# Substitutions in a minibinder against a META domain-containing protein

The target was a META domain-containing protein from Bacteroidota.

Target sequence: MKTPFLIVVLVLFTLNGCNTANNADDIEGYYTGTFQRGEIISNVTLNLNGKNFSGESDIAKFPAICNGNFTILNDMVTFDNLCPWTAEFDWSLILSNEWHFTIDYNKLTLTNSIGDIYILTK

Starting binder: SRAREIRRRIRRLRRLLRLVRRRIREAKRRLAAARASGASAREQARLGRELKQHQQHEQVILIEIQELEQELQQ

Predicted complex (target, then binder):
Amino acid sequence: MKTPFLIVVLVLFTLNGCNTANNADDIEGYYTGTFQRGEIISNVTLNLNGKNFSGESDIAKFPAICNGNFTILNDMVTFDNLCPWTAEFDWSLILSNEWHFTIDYNKLTLTNSIGDIYILTK
Amino acid sequence: SRAREIRRRIRRLRRLLRLVRRRIREAKRRLAAARASGASAREQARLGRELKQHQQHEQVILIEIQELEQELQQ
Repeated sequence: MKTPFLIVVLVLFTLNGCNTANNADDIEGYYTGTFQRGEIISNVTLNLNGKNFSGESDIAKFPAICNGNFTILNDMVTFDNLCPWTAEFDWSLILSNEWHFTIDYNKLTLTNSIGDIYILTK
Repeated sequence: SRAREIRRRIRRLRRLLRLVRRRIREAKRRLAAARASGASAREQARLGRELKQHQQHEQVILIEIQELEQELQQ
């Protein structure tokens, strides 16, 4: 029994799950938004262009963005921060290492393993 | 005075060093647990990068303290 309708229906169900897939072209842009750790929120900019990122925060080093490279694998983005950081601040605030991301239209959300959140709109 | 300011910076750096060393111990424990439980190579690499960043921070702090202590001797 090889009904084309059963195959099409099965393919359509799998395609609905893929509409949330993330990739480098969907993530690119010049974003503004917020960073939050616990109760503290700062305003940020984040530019993702090609394989490079750059950004700023209105609270010094909260977070520490500066610039570097990024790569994407599935729903994760990895930041390699290339700035020389000084000793006297909390380096867990550096935009580096792996973040889970989701994209909804023009909204990019980044979360990490310790509960930090970027909410970004382009 | 300059010497009093340098001593205050060293005290702040030593407090931060204790925090960073705690984070290193915690990161080492997480990596060891991930290896013992057979976590994926990707997860082990992620935990390793987190550990490396804390270790790099420790080294930068130690260098800065050394430089400040040398300045006090002048």

All structures and binding outcomes here were computed, and none was tested by experiment.

## Across both binder helices

With R46->E, R49->S and V60->M, the binder was predicted to bind far less avidly. R46 had rested against target E98, R49 had formed a salt bridge with it, and V60 had touched target A87 and W91. The mutant could not be placed reliably, though putting an acid near E98 while removing two arginines was a plausible cause.

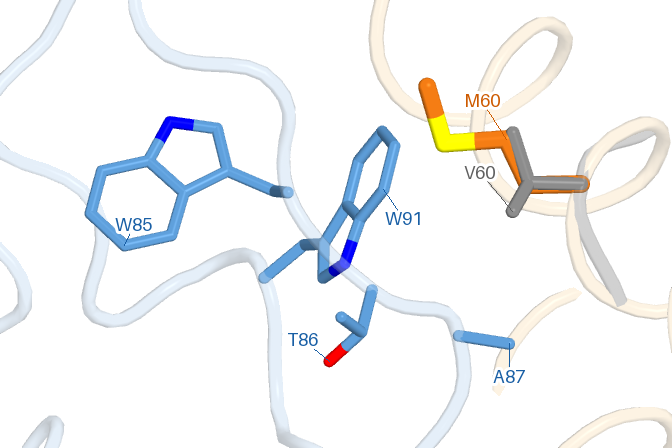
V60->M overlaid on the earlier pose, with the old side chain gray, the new one orange, and target W85, T86, A87 and W91 blue. These views use one predicted model apiece and draw its polar contacts as dashes; the text follows the consensus of the predictions, so the two can differ.

The modelled effect of R9->V with Q56->Y was strongly detrimental. Valine could not replace the salt bridge from R9 to target E88, and tyrosine added bulk where Q56 had grazed target W91. No dependable pose emerged to suggest which mattered.

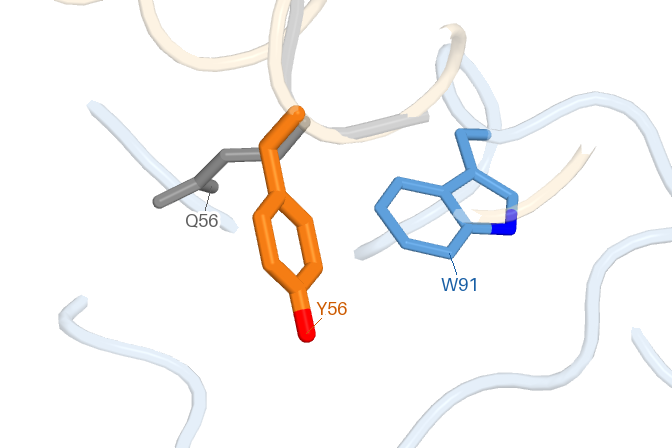
Q56->Y overlaid on the earlier pose beside target W91.

Together, R9->N, R46->K and H57->Q hurt predicted binding badly. Besides the arginines facing target E88 and E98, this removed a histidine that had hydrogen-bonded to the target backbone at A87 and F89 while leaning on W91. The mutant's placement was uncertain.

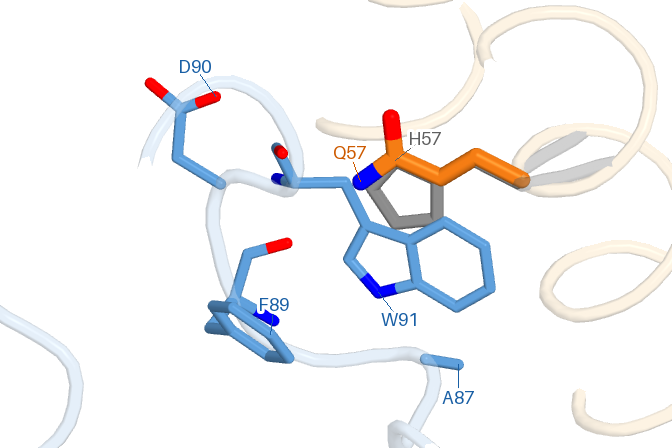
H57->Q overlaid on the earlier pose near target A87, F89, D90 and W91.

## Around target W91

With R22->F and V60->A, the binder was expected to bind more avidly, and this mutant became the baseline. Position 22 made no steady target contact before or after. A60 kept valine's contact with target W91 but not with A87. A smaller side chain may have fitted better there, although neither substitution was tried alone.

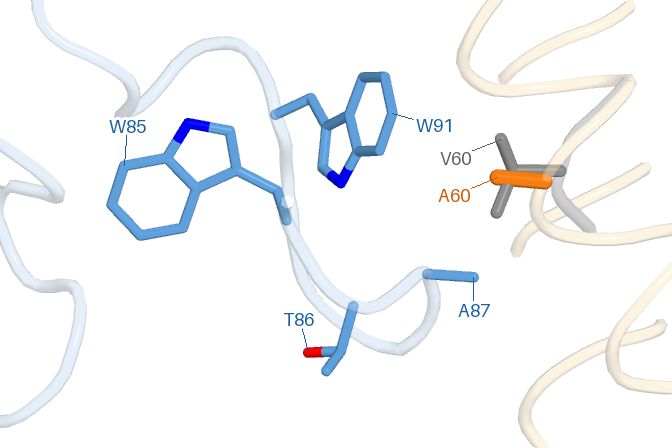
V60->A beside target W85, T86, A87 and W91.

The computed effect of R12->L, R42->A and Q53->L was severely detrimental. The binder shifted, losing the R12 salt bridge to target E88 and the light touch of R42 on target L73 and M76. Q53 had hydrogen-bonded to target S96, N97 and the W91 backbone; leucine, with no polar side-chain atoms, only brushed them.

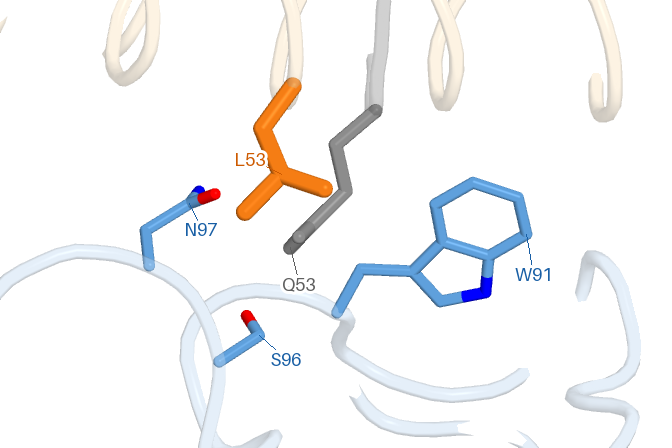
Q53->L beside target W91, S96 and N97.

## The target loop around A87 and the surface near E98

The L13->I and R23->F pair sharply weakened predicted binding. L13 had nestled against target A87 and E88, and R23 had paired with target D90. Losing that charge or moving the side-chain branch toward the helix could have been responsible, but there was no trustworthy pose to inspect.

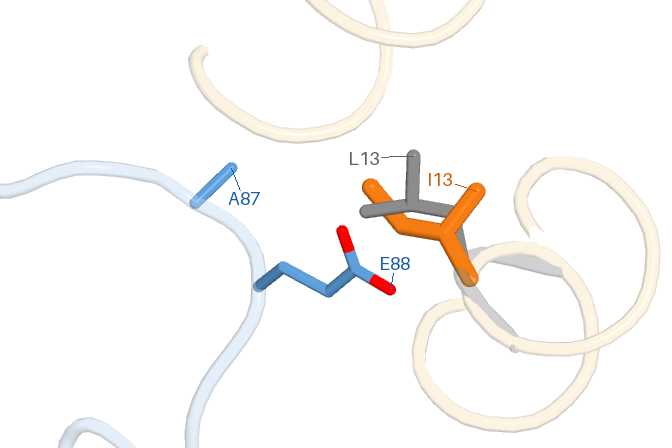
L13->I overlaid on the earlier pose near target A87 and E88.

With R46->Q and I61->A, the binder was modelled as far less avid. R46 had lain against target E98, whereas I61 had only skimmed target A87. Losing a positive charge near E98 was one possible explanation, though the mutant found no convincing placement.

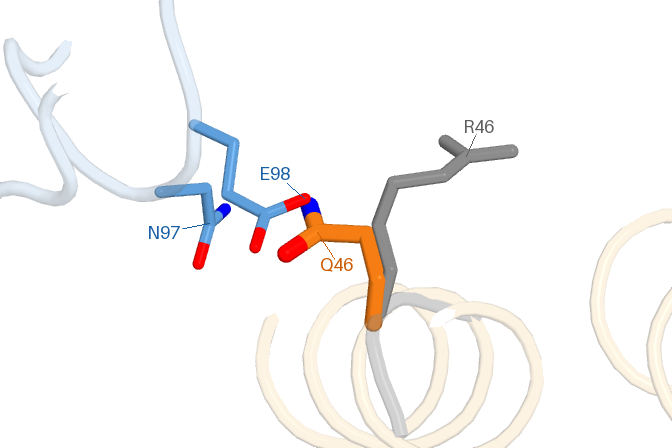
R46->Q overlaid on the earlier pose near target N97 and E98.

The predicted effect of L13->N, R42->E and H57->M was very unfavorable, leaving no reliable pose. Asparagine replaced a nonpolar contact with target A87 and E88, the charge near target L73 and M76 was reversed, and methionine could not reproduce histidine's hydrogen bonds to the target backbone.

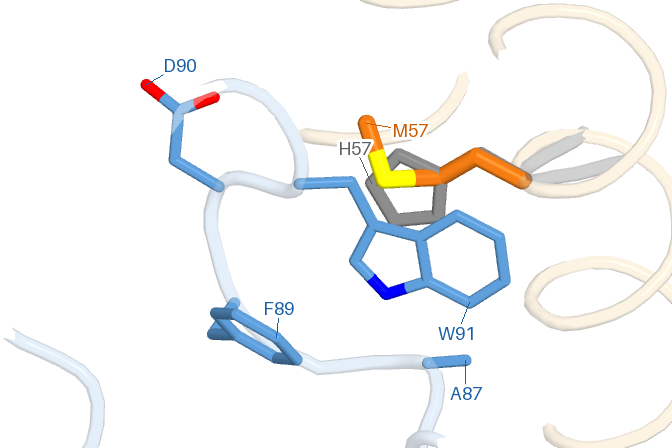
H57->M overlaid on the earlier pose near target A87, F89, D90 and W91.

## The target strands at L73, D80 and E98

Combining R42->L, R49->T and Q56->R helped predicted binding, and all three were carried forward. L42 settled against target L73, while T49 gave up the target E98 salt bridge and touched D80. Where glutamine had scarcely reached target W91, R56 lay against it, paired with target D80 and hydrogen-bonded to the N81 backbone. Arginine's long stem and charged tip probably suited this aromatic and acidic patch. Elsewhere, binder K52 gained a salt bridge to target D80, and R23 lost its bridge to D90.

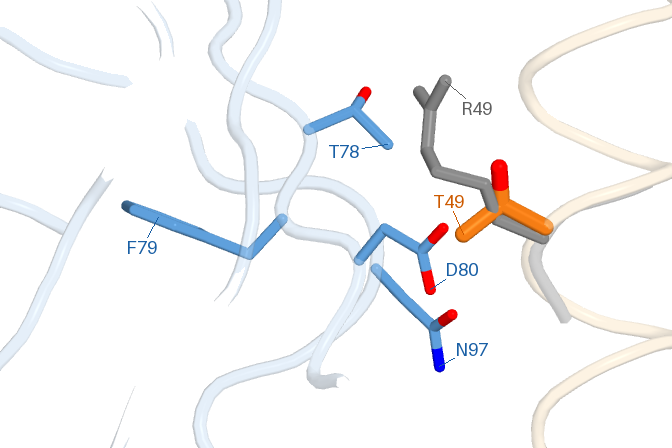
R49->T near target T78, F79, D80 and N97, with the old binder overlaid on the new pose.

With T49->R and I61->T, the binder was predicted to bind more avidly, giving a new baseline. The restored R49 contacted target T78 and took over a salt bridge to E98 from binder R46, while the K52 bridge disappeared. T61 touched target A87 more lightly than isoleucine had, but binder L16 and H57 gained contact there. The previous gain may therefore have come despite T49.

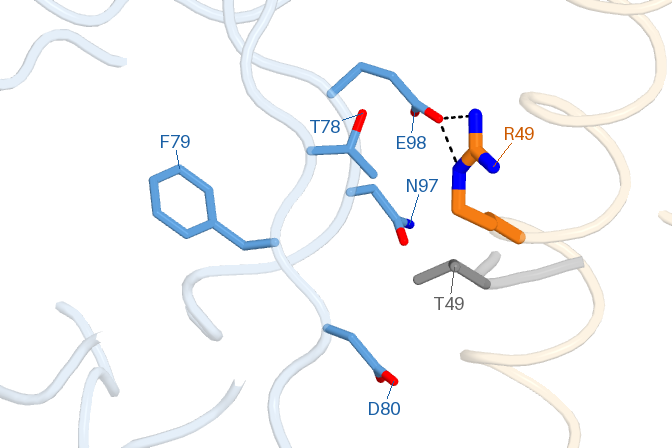
T49->R near target T78, F79, D80, N97 and E98.

The modelled effect of L42->W with R56->Y was strongly detrimental. W42 left target L73 for M76 and E98. Y56 lost arginine's bonds to target D80 and N81 and merely grazed W91, suggesting that an aromatic ring was a poor replacement for charge and reach.

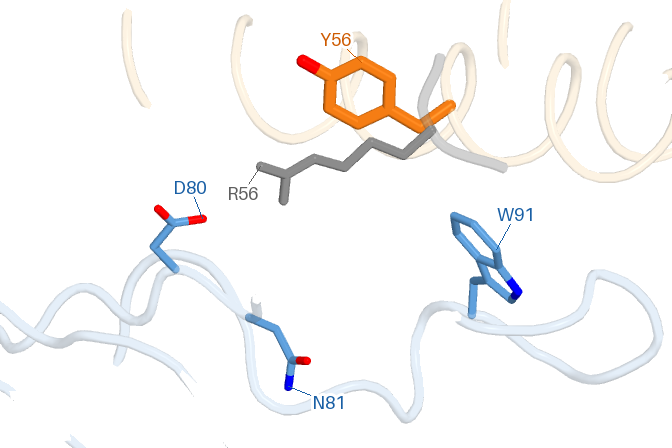
R56->Y beside target D80, N81 and W91.

## Target A87, E88 and their surroundings

The A60->F and E64->D pair hurt predicted binding. F60 reached target P84 as well as W91, while D64 kept glutamate's hydrogen bond to the target A87 backbone but lost its packing there. The R56 salt bridge to target D80 also vanished, perhaps because the bulky ring disturbed the fit nearby.

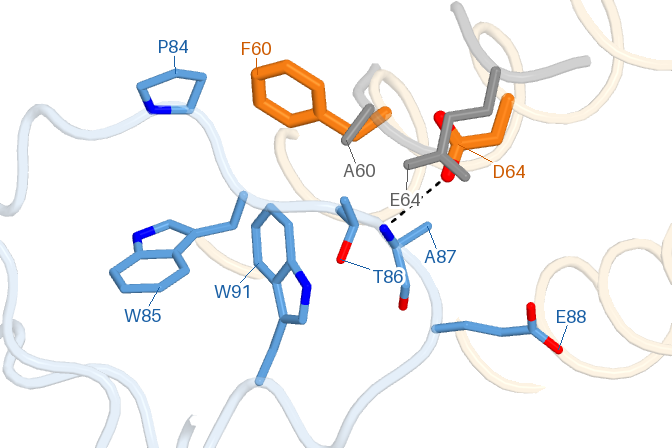
A60->F and E64->D near target P84, W85, T86, A87, E88 and W91.

With L16->F and E50->L, the binder was expected to bind much less avidly. L16 had fitted against target A87 and E88, and E50 had just reached target N97. Phenylalanine may have crowded the loop, but the complex was too uncertain to tell.

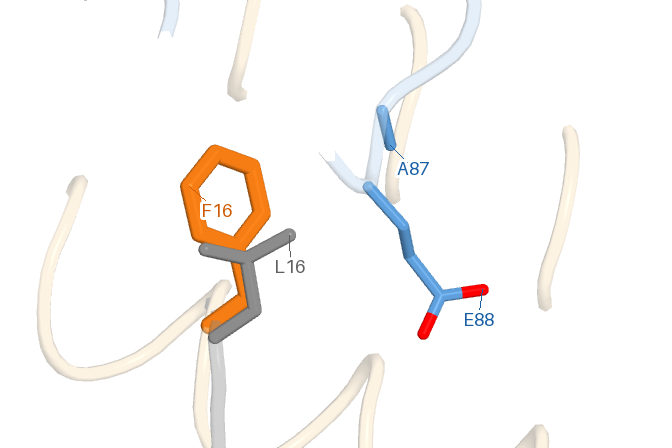
L16->F overlaid on the earlier pose near target A87 and E88.

The computed effect of L42->V with E64->T was about neutral, so the baseline stood. Contact with target L73 loosened, and T64 lost the hydrogen bond to target A87. Removing a negative charge near target E88 may have compensated, although binder R12 lost its salt bridge there.

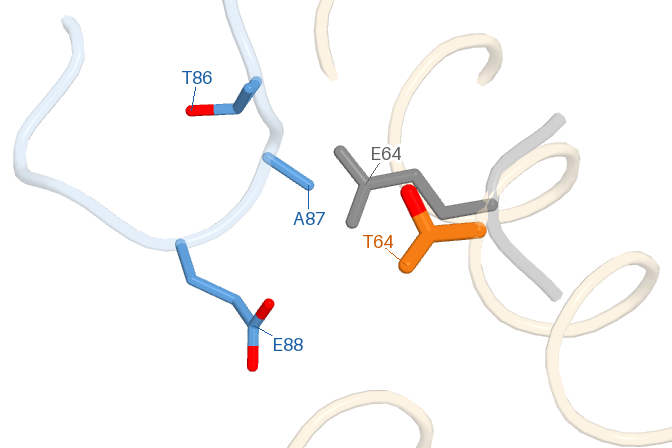
E64->T beside target T86, A87 and E88.

Together, R12->Q and L13->N weakened predicted binding. N13 kept leucine's contact with target E88 and added a hydrogen bond, but Q12 lost its salt bridge to that residue, and binder E64 let go of target A87. The new bond apparently did not cover those losses.

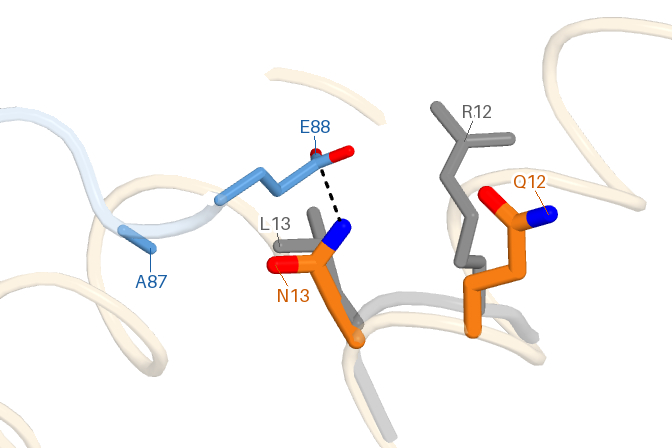
L13->N and R12->Q beside target A87 and E88.

## From target S96 to E98

With R49->K and E64->S, the binder was modelled as far less avid. Although still positive, K49 lost the target E98 salt bridge and only skimmed T78 and N97. S64 lost the hydrogen bond to target A87. Since the T64 mutant had tolerated that loss, lysine was the likelier culprit, though this was not isolated.

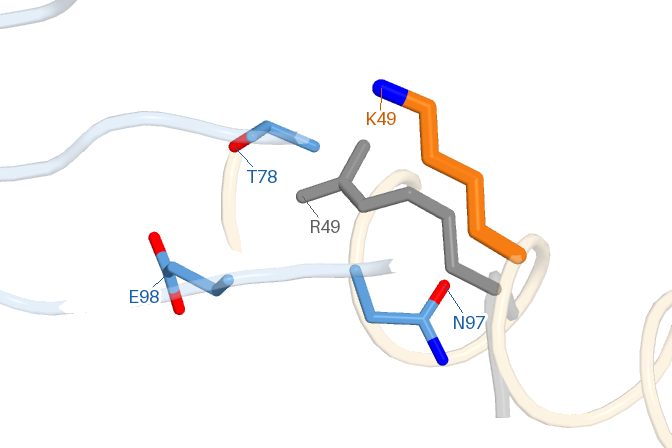
R49->K near target T78, N97 and E98.

The predicted effect of R46->M with Q53->L was severely detrimental. M46 still lay against target E98, but L53 lost glutamine's hydrogen bond to target S96 and most of its contact with W91. Binder L42 and R49 also lost packing against target L73 and T78, respectively. Both L53 mutants fared poorly, suggesting a need for a polar side chain here.

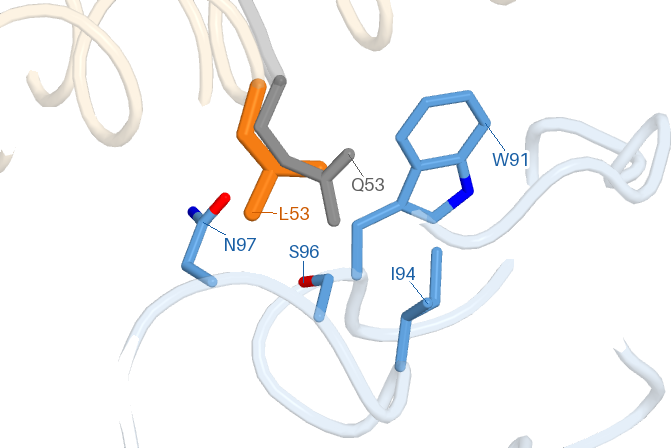
Q53->L near target W91, I94, S96 and N97.

## The whole interface

The best design carried R22->F, R42->L, Q56->R, V60->A and I61->T, and its confidently modelled interface was predicted to be far better than the starting one.

Final binder: SRAREIRRRIRRLRRLLRLVRFRIREAKRRLAAARASGASALEQARLGRELKQHQRHEQATLIEIQELEQELQQ

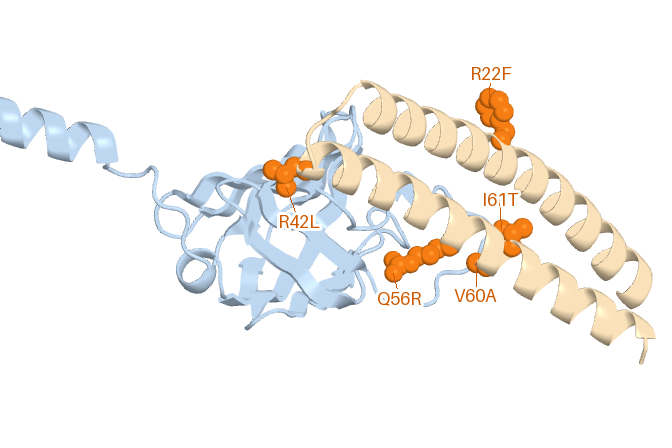
The final complex, with the target pale blue, the binder pale orange and the substituted side chains as orange spheres.

Because substitutions always came in groups, preferences at single positions remained inferences. The predictions favored binder arginines facing the target's acids: R9 and R12 at E88, R49 and the neighboring R46 at E98, and R56 at D80. Around target W91, they favored side chains that both packed and hydrogen-bonded, namely binder Q53, R56 and H57, together with a small residue at 60. Leucines suited binder positions 13 and 16 against the target loop, and 42 against target L73, although 42 and 64 allowed some variation. They disfavored mutants with aromatic bulk at binder positions 16, 56 or 60, leucine at 53 or lysine at 49, and those that gave up H57 or the arginines at 9, 12 or 46.